Side-chain replacements in a minibinder against a RelE/ParE family toxin

The binder covers a mostly helical surface, with adjoining strand and loop residues, on a bacterial type II toxin-antitoxin system RelE/ParE family toxin. The site mixes nonpolar side chains with polar and charged ones. All structures here are computer models, and effects on binding are predicted from them, not measured.

Target sequence: MTQAWQVVFYELPSGRCPVAEFITAQSKSDQALILAELDELQAFGPFPRGNKLRPLRGRLWELRFRGSRCPYRFLFFRASERKIVVVHAFCKQSRKTPQRDLELALRRMREYLSRN

Starting binder, 73 residues: MSERRRRRRMSLREFFRRFARAISRLRDRKRAGRRDEAPPIIEELRELVSEFRRADGRIPTWIESILRSVLRQ

The predicted pose of the binder on its target:
């Protein structure tokens, strides 16, 4: 009945993966939490479940959850029928997503779509 | 000479815990300037992934991205 989603991380042209770098910089307990949350996103897709998923602008969405260190935000979009691309991750310090992070995520989404 | 039979399939939750622990240990060794201690942890990561793949058949693509990122550093 339900098919698995493919979750991929955006990579810079250099091959660096900012989201992966962000994850590995967190404590091991928060890393494990993040991995579990991404696994849930992959299992259930980009559909709202409680408070975790929110639309932002255009095609961008936000996965949100609290870690021991910070309120985490993972910005993503649906690239195709069953594919989610995570373009940016950060610790949120304010009520709304900072313009800087939003603009960065939008740029990465456009860049990803131009080469795929 | 006989070898011990491999253990039961590893759950996804257990894989995440072990993966995160190994990543953190590797990061801590590198930050402490103990790069000579990295190869055994890298080997542990490869074996963990291999064990999981044998049991479940596929590693999520985004886990592979994390592994690549760590090994690049």
């Amino acid at each position: 009945m339900t098919q698995a989603w493919q979750v991929v991380f955006y990579e810079l042209p250099s091959g660096r993966c900012p989201v992966a770098e962000f994850i590995t910089a967190q404590s091991k307990s928060d890393q494990a939490l993040i991995l579990a949350e991404l696994d849930e996103l992959q299992a259930f897709g980009p559909f709202p479940r409680g408070n975790k998923l929110r639309p932002l602008r255009g095609r961008l969405w936000e996965l949100r959850f609290r870690g021991s260190r910070c309120p985490y935000r993972f910005l993503f979009f649906r690239a195709s029928e069953r594919k989610i691309v995570v373009v940016h991750a950060f610790c949120k310090q304010s009520r709304k997503t900072p313009q800087r992070d939003l603009e960065l995520a939008l740029r990465r989404m456009r860049e990803y779509l131009s080469r795929n | 000479m006989s070898e011990r039979r491999r253990r039961r399939r590893m759950s996804l939750r257990e894989f995440f815990r072990r993966f995160a622990r190994a990543i953190s240990r590797l990061r801590d060794r590198k930050r402490a300037g103990r790069r000579d201690e990295a190869p055994p942890i890298i080997e542990e990561l490869r074996e963990l992934v291999s064990e999981f793949r044998r049991a479940d058949g596929r590693i999520p693509t985004w886990i592979e991205s994390i592994l690549r990122s760590v090994l690049r550093q």

The binder meets the target through its first and third helices. Each mutant is made from the current lead, the best design so far, and compared with it.

Trp62Phe, in the third helix, improves the modelled interface. The tryptophan lies against target Val7, Phe9, Leu35, Leu38 and Asp39 and hydrogen bonds to Gln42. Phenylalanine gives up that bond but keeps the packing. Elsewhere, binder Leu12, Thr61 and Ile63 gain contacts, while Val70 loses one. The smaller ring may let the helices settle better around this largely nonpolar patch. This mutant becomes the current lead.

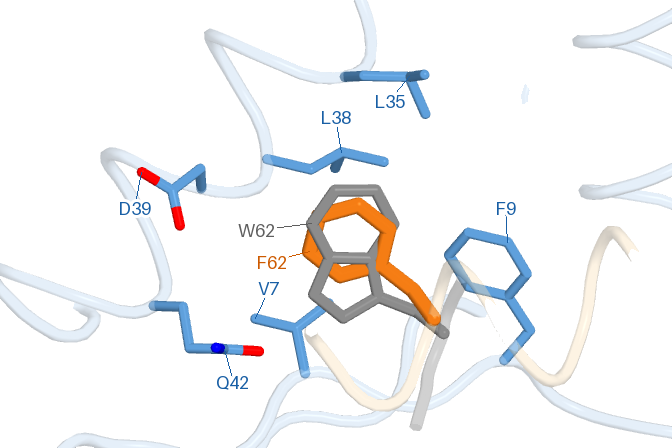
Trp62Phe, with the old side chain gray, the new one orange, and target Val7, Phe9, Leu35, Leu38, Asp39 and Gln42 blue. The close-ups each come from a single predicted structure, whose polar contacts are dashed; the description keeps to bonds found in a majority of the models.

With Met10Arg, Ala20Gly and Arg27Lys, predicted affinity decreases sharply. Loop position 10 has no lasting contact either way. In the first helix, glycine loses most of the alanine's packing against target Lys28, Gln31 and Ala32. Binder Arg27 hydrogen bonds to the backbone of target Thr24, Ala25 and Gln26, whereas lysine, lacking the broad guanidinium group, reaches only Thr24. Binder Ser24 also loses its bond to target Gln31. Any of these losses could matter, and the mutant is dropped.

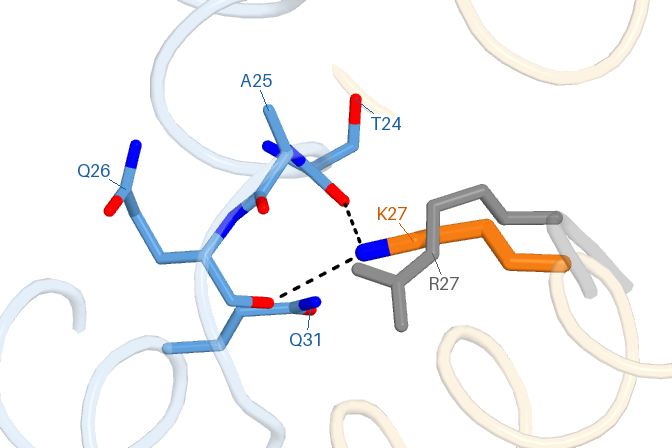
Arg27Lys beside target Thr24, Ala25, Gln26 and Gln31.

Arg21Asp, in the first helix, scores about level with the current lead and is not kept. Arginine only grazes target Lys28, while aspartate rests against it and forms a salt bridge. The attraction may be offset by the cost of drawing both charges away from water.

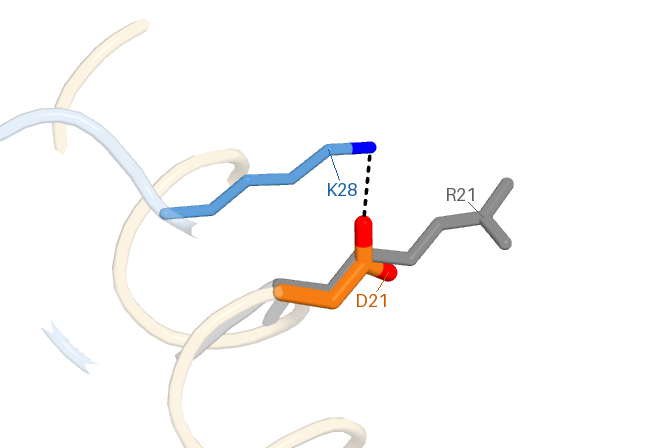
Arg21Asp beside target Lys28.

Leu12Glu, Arg13Leu and Ala20Thr, all in the first helix, make the modelled interaction much weaker. Glutamate puts a negative charge near target Asp39, where leucine had packed, and position 13 loses a faint contact with target Ala36. The branched threonine touches target Gln31, Ala32 and Leu35 but no longer Lys28. Charge repulsion and crowding are both plausible causes. The current lead stands.

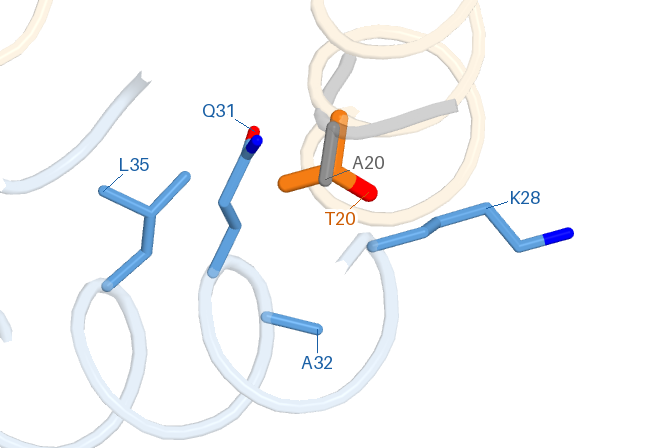
Ala20Thr among target Lys28, Gln31, Ala32 and Leu35.

Ala20Gly on its own scores far below the current lead and is discarded. Without the methyl group that sits against target Lys28, Gln31 and Ala32, the position only brushes the first two. New contacts from binder Arg21, Ser24 and Arg27 do not compensate. Alanine probably both fills a small space and steadies the helix, and its loss could alone explain the earlier result with glycine here.

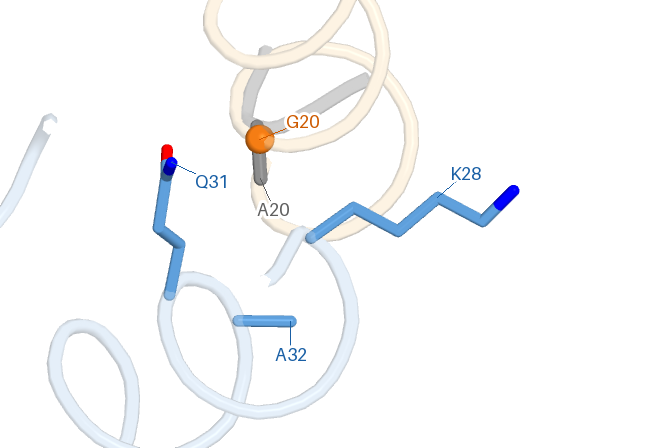
Ala20Gly with target Lys28, Gln31 and Ala32.

When Arg13Ile, Ile23Val and Arg68Lys are combined, the modelled interface deteriorates severely. In the current lead, which is retained, binder Arg13 skims target Ala36, binder Ile23 rests on target Thr24, and binder Arg68 forms a salt bridge with target Glu11. The mutant cannot be placed reliably on the target, so it is only a guess that the shorter side chains at 23 and 68 fail to reach their partners.

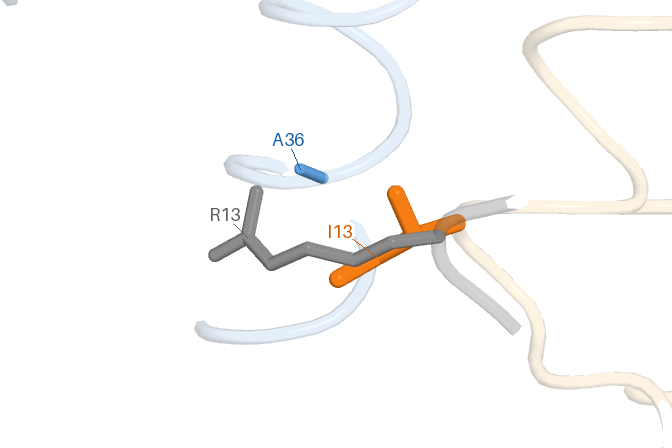
Arg13Ile near target Ala36, with the mutant laid onto the earlier design's pose.

Arg17Gln, Phe62Gln and Arg72His bring a large decrease in predicted affinity and are not adopted. Position 17 remains marginal to target Ala32, and histidine at 72 loses the contact with target Gly15. Glutamine at 62 still touches target Phe9 and hydrogen bonds to the Leu35 backbone, but the rest of the ring's packing is gone. A polar amide in that nonpolar patch is the likeliest cause, though it is not tested alone.

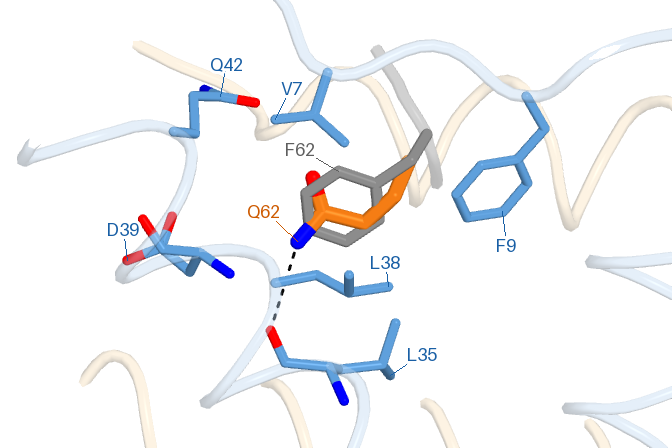
Phe62Gln with target Val7, Phe9, Leu35, Leu38, Asp39 and Gln42.

The mutant carrying Phe19Tyr, Pro60Leu and Ser69Leu scores far below the current lead and is set aside. Tyrosine in the first helix packs against target Leu35, and leucine in the third against target Ala20 and Glu21, where the old side chains made only glancing contact. Loop position 60 stays at the fringe of target Asp39 and Gln42. Binder Arg72 leaves target Gly15, but contacts are mostly gained and do not explain the result.

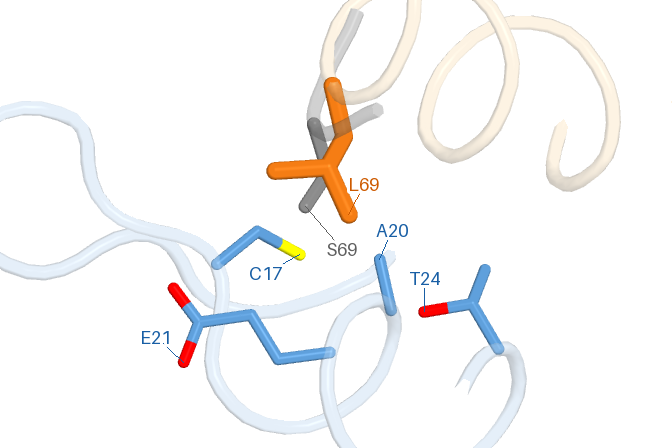
Ser69Leu facing target Cys17, Ala20, Glu21 and Thr24.

With Phe16Tyr, Arg58Met and Ile66Asp, the modelled interaction gets far weaker, so the current lead stays. There, Phe16 in the first helix covers target Leu35, Ala36 and Asp39, Ile66 in the third meets target Phe9 and Ile23, and the binder's loop residue Arg58 has no stable partner. The mutant yields no trustworthy arrangement of the complex. Burying a charge at 66 is probably costly, and the added hydroxyl at 16 may be too.

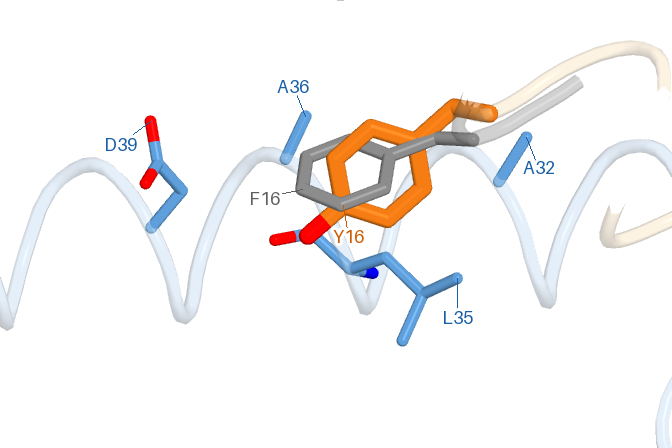
Phe16Tyr laid onto the earlier design's pose, near target Ala32, Leu35, Ala36 and Asp39.

Arg27Tyr, Pro60Val and Arg68Glu cause the modelled interface to deteriorate greatly. Tyrosine makes none of the arginine's bonds to the backbone of target Thr24, Ala25 and Gln26, glutamate cannot pair with target Glu11, and valine loses the proline's light contacts. The binder shifts, and its Ser24 lets go of target Gln31. Removing polar anchors from both helices probably accounts for this, and none of the replacements is kept.

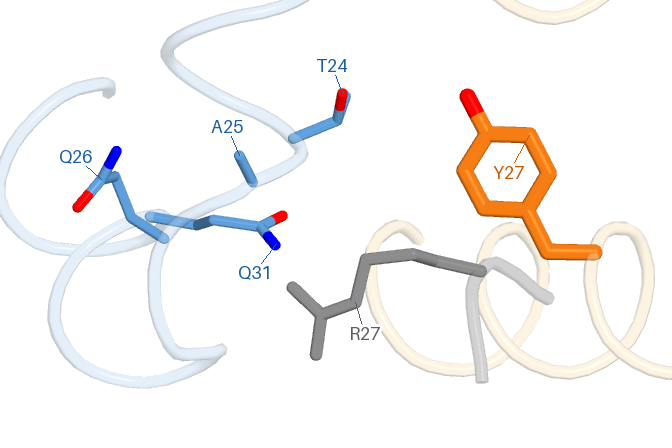
Arg27Tyr with target Thr24, Ala25, Gln26 and Gln31.

Arg8Lys leaves predicted affinity essentially unchanged and is not carried forward. This loop position keeps its positive charge, and neither side chain engages the target consistently.

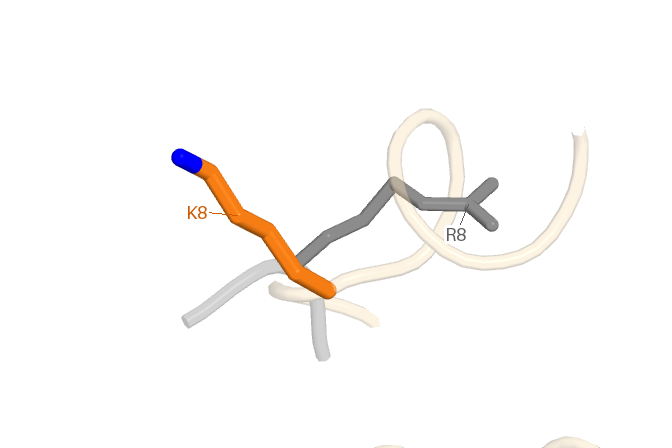
Arg8Lys, with no target residue close enough to be drawn.

Together, Leu12Lys, Arg58Tyr and Ser69Val score about the same as the current lead, which remains in place. Lysine keeps the packing against target Asp39 and adds a salt bridge, tyrosine brushes target Gln42, and valine settles on target Ala20. Binder Phe19 gains contact with target Leu35, while binder Arg72 loses target Gly15. These effects may be small or may cancel.

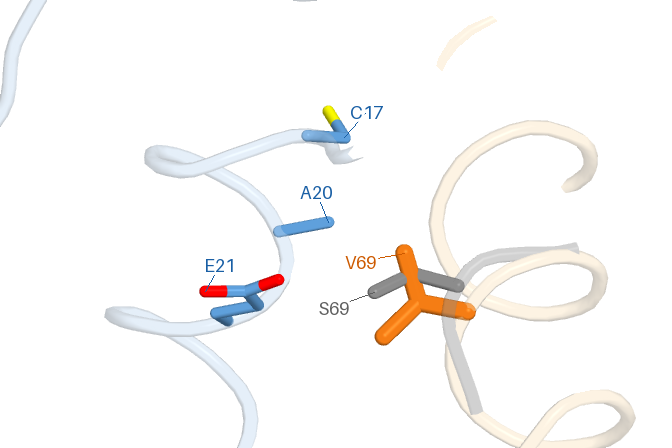
Ser69Val beside target Cys17, Ala20 and Glu21.

After Thr61Glu, at the start of the third helix, the modelled interaction is about as strong as before. Packing moves from target Gln6 to Val8 along the same strand, apparently an even trade. The current lead keeps its threonine.

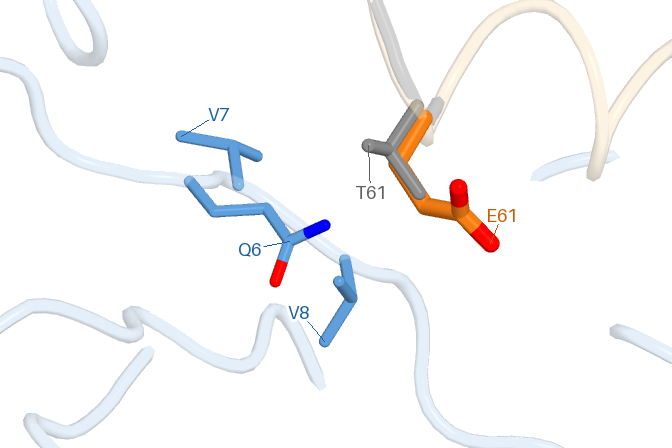
Thr61Glu alongside target Gln6, Val7 and Val8.

For Ala20Lys, Ile63Leu and Ser69Leu, predicted affinity decreases steeply, and the mutant is dropped. In the current lead, binder Ala20 fits against target Lys28, Gln31 and Ala32, binder Ile63 touches target Leu35, and binder Ser69 hardly engages. The mutant's placement is too uncertain to assign new contacts. Lysine may be too long for the alanine's space, but either leucine could contribute.

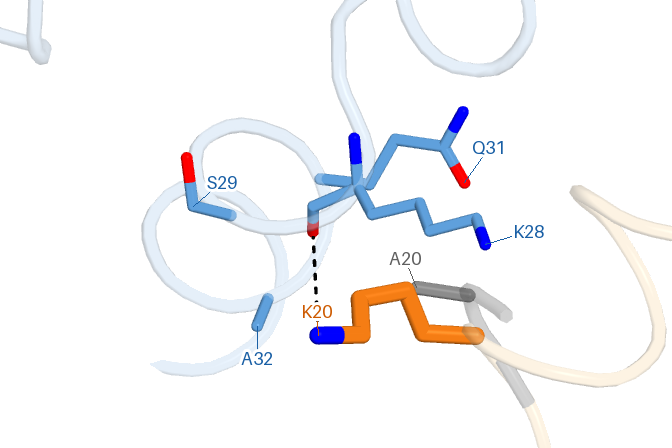
Ala20Lys with target Lys28, Ser29, Gln31 and Ala32.

Ile23His, Ser24Gln and Arg72Ser make the modelled interaction much weaker and are not retained. Histidine stays against target Thr24 and hydrogen bonds to Gln31, while glutamine trades the serine's bond to that residue for packing against target Lys28. Serine at 72 loses target Gly15. Binder Ala20 also loses its packing against target Lys28 and Gln31, suggesting that bulkier neighbours push this part of the first helix away.

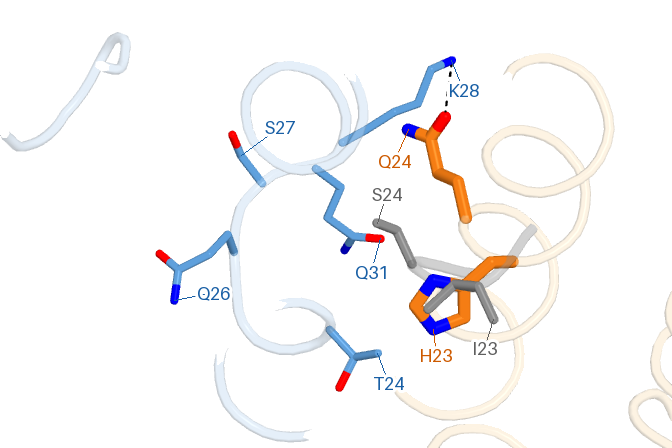
Ser24Gln and Ile23His with target Thr24, Gln26, Ser27, Lys28 and Gln31.

With Leu12Lys, Ser24Thr and Thr61Pro, predicted affinity increases. Lysine again adds a salt bridge to target Asp39. Threonine preserves the serine's hydrogen bond to target Gln31 and, with an extra methyl group, also packs against Lys28. Proline keeps the contact with target Gln6 and may stiffen the start of the third helix, where its ring is readily accommodated. No single replacement can be credited, particularly as Leu12Lys also appeared in a neutral mutant. All three are carried forward.

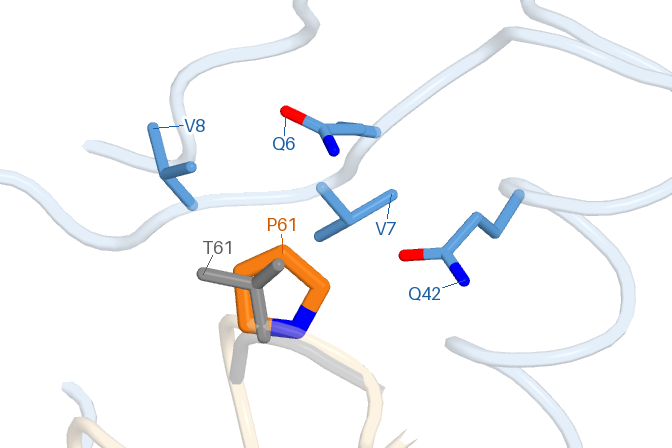
Thr61Pro near target Gln6, Val7, Val8 and Gln42.

The best design overall combines Leu12Lys, Ser24Thr, Thr61Pro and Trp62Phe. It scores far above the starting binder, and its interface is predicted with confidence.

Final sequence: MSERRRRRRMSKREFFRRFARAITRLRDRKRAGRRDEAPPIIEELRELVSEFRRADGRIPPFIESILRSVLRQ

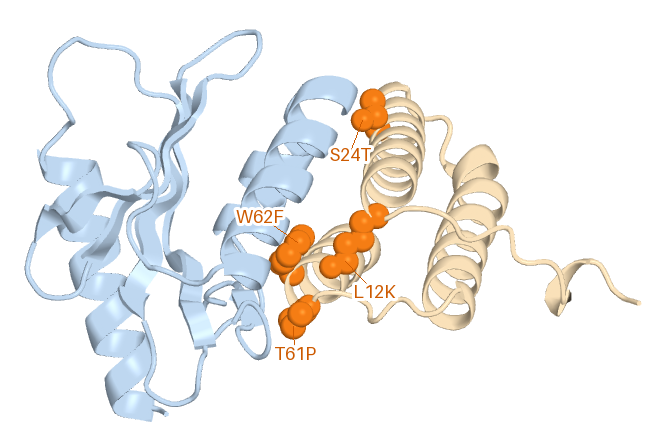
The whole final complex, with the target pale blue, the binder pale orange and the side chains that differ from the start as orange spheres.

Against this target, the predictions favor a nonpolar core: phenylalanine at binder position 62, supported by Phe16, Ile63 and Ile66, covering the area around target Phe9 and Leu35. On the first helix they favor alanine at 20, where glycine alone is very costly, with isoleucine at 23 and a small hydroxyl-bearing residue at 24 to bond with target Gln31. Around this core, the best design uses Arg27 to hold the target backbone, Arg68 to pair with target Glu11 and Lys12 to pair with target Asp39, and it opens the third helix with proline.

The predictions disfavor mutants with polar or charged residues at binder positions 62 and 66, acidic residues at 12 and 68, bulky ones at 20 and 24, leucine at 69, or replacements of Arg27 or Pro60, although that evidence comes from combined replacements. An extra contact or salt bridge does not by itself ensure higher predicted affinity.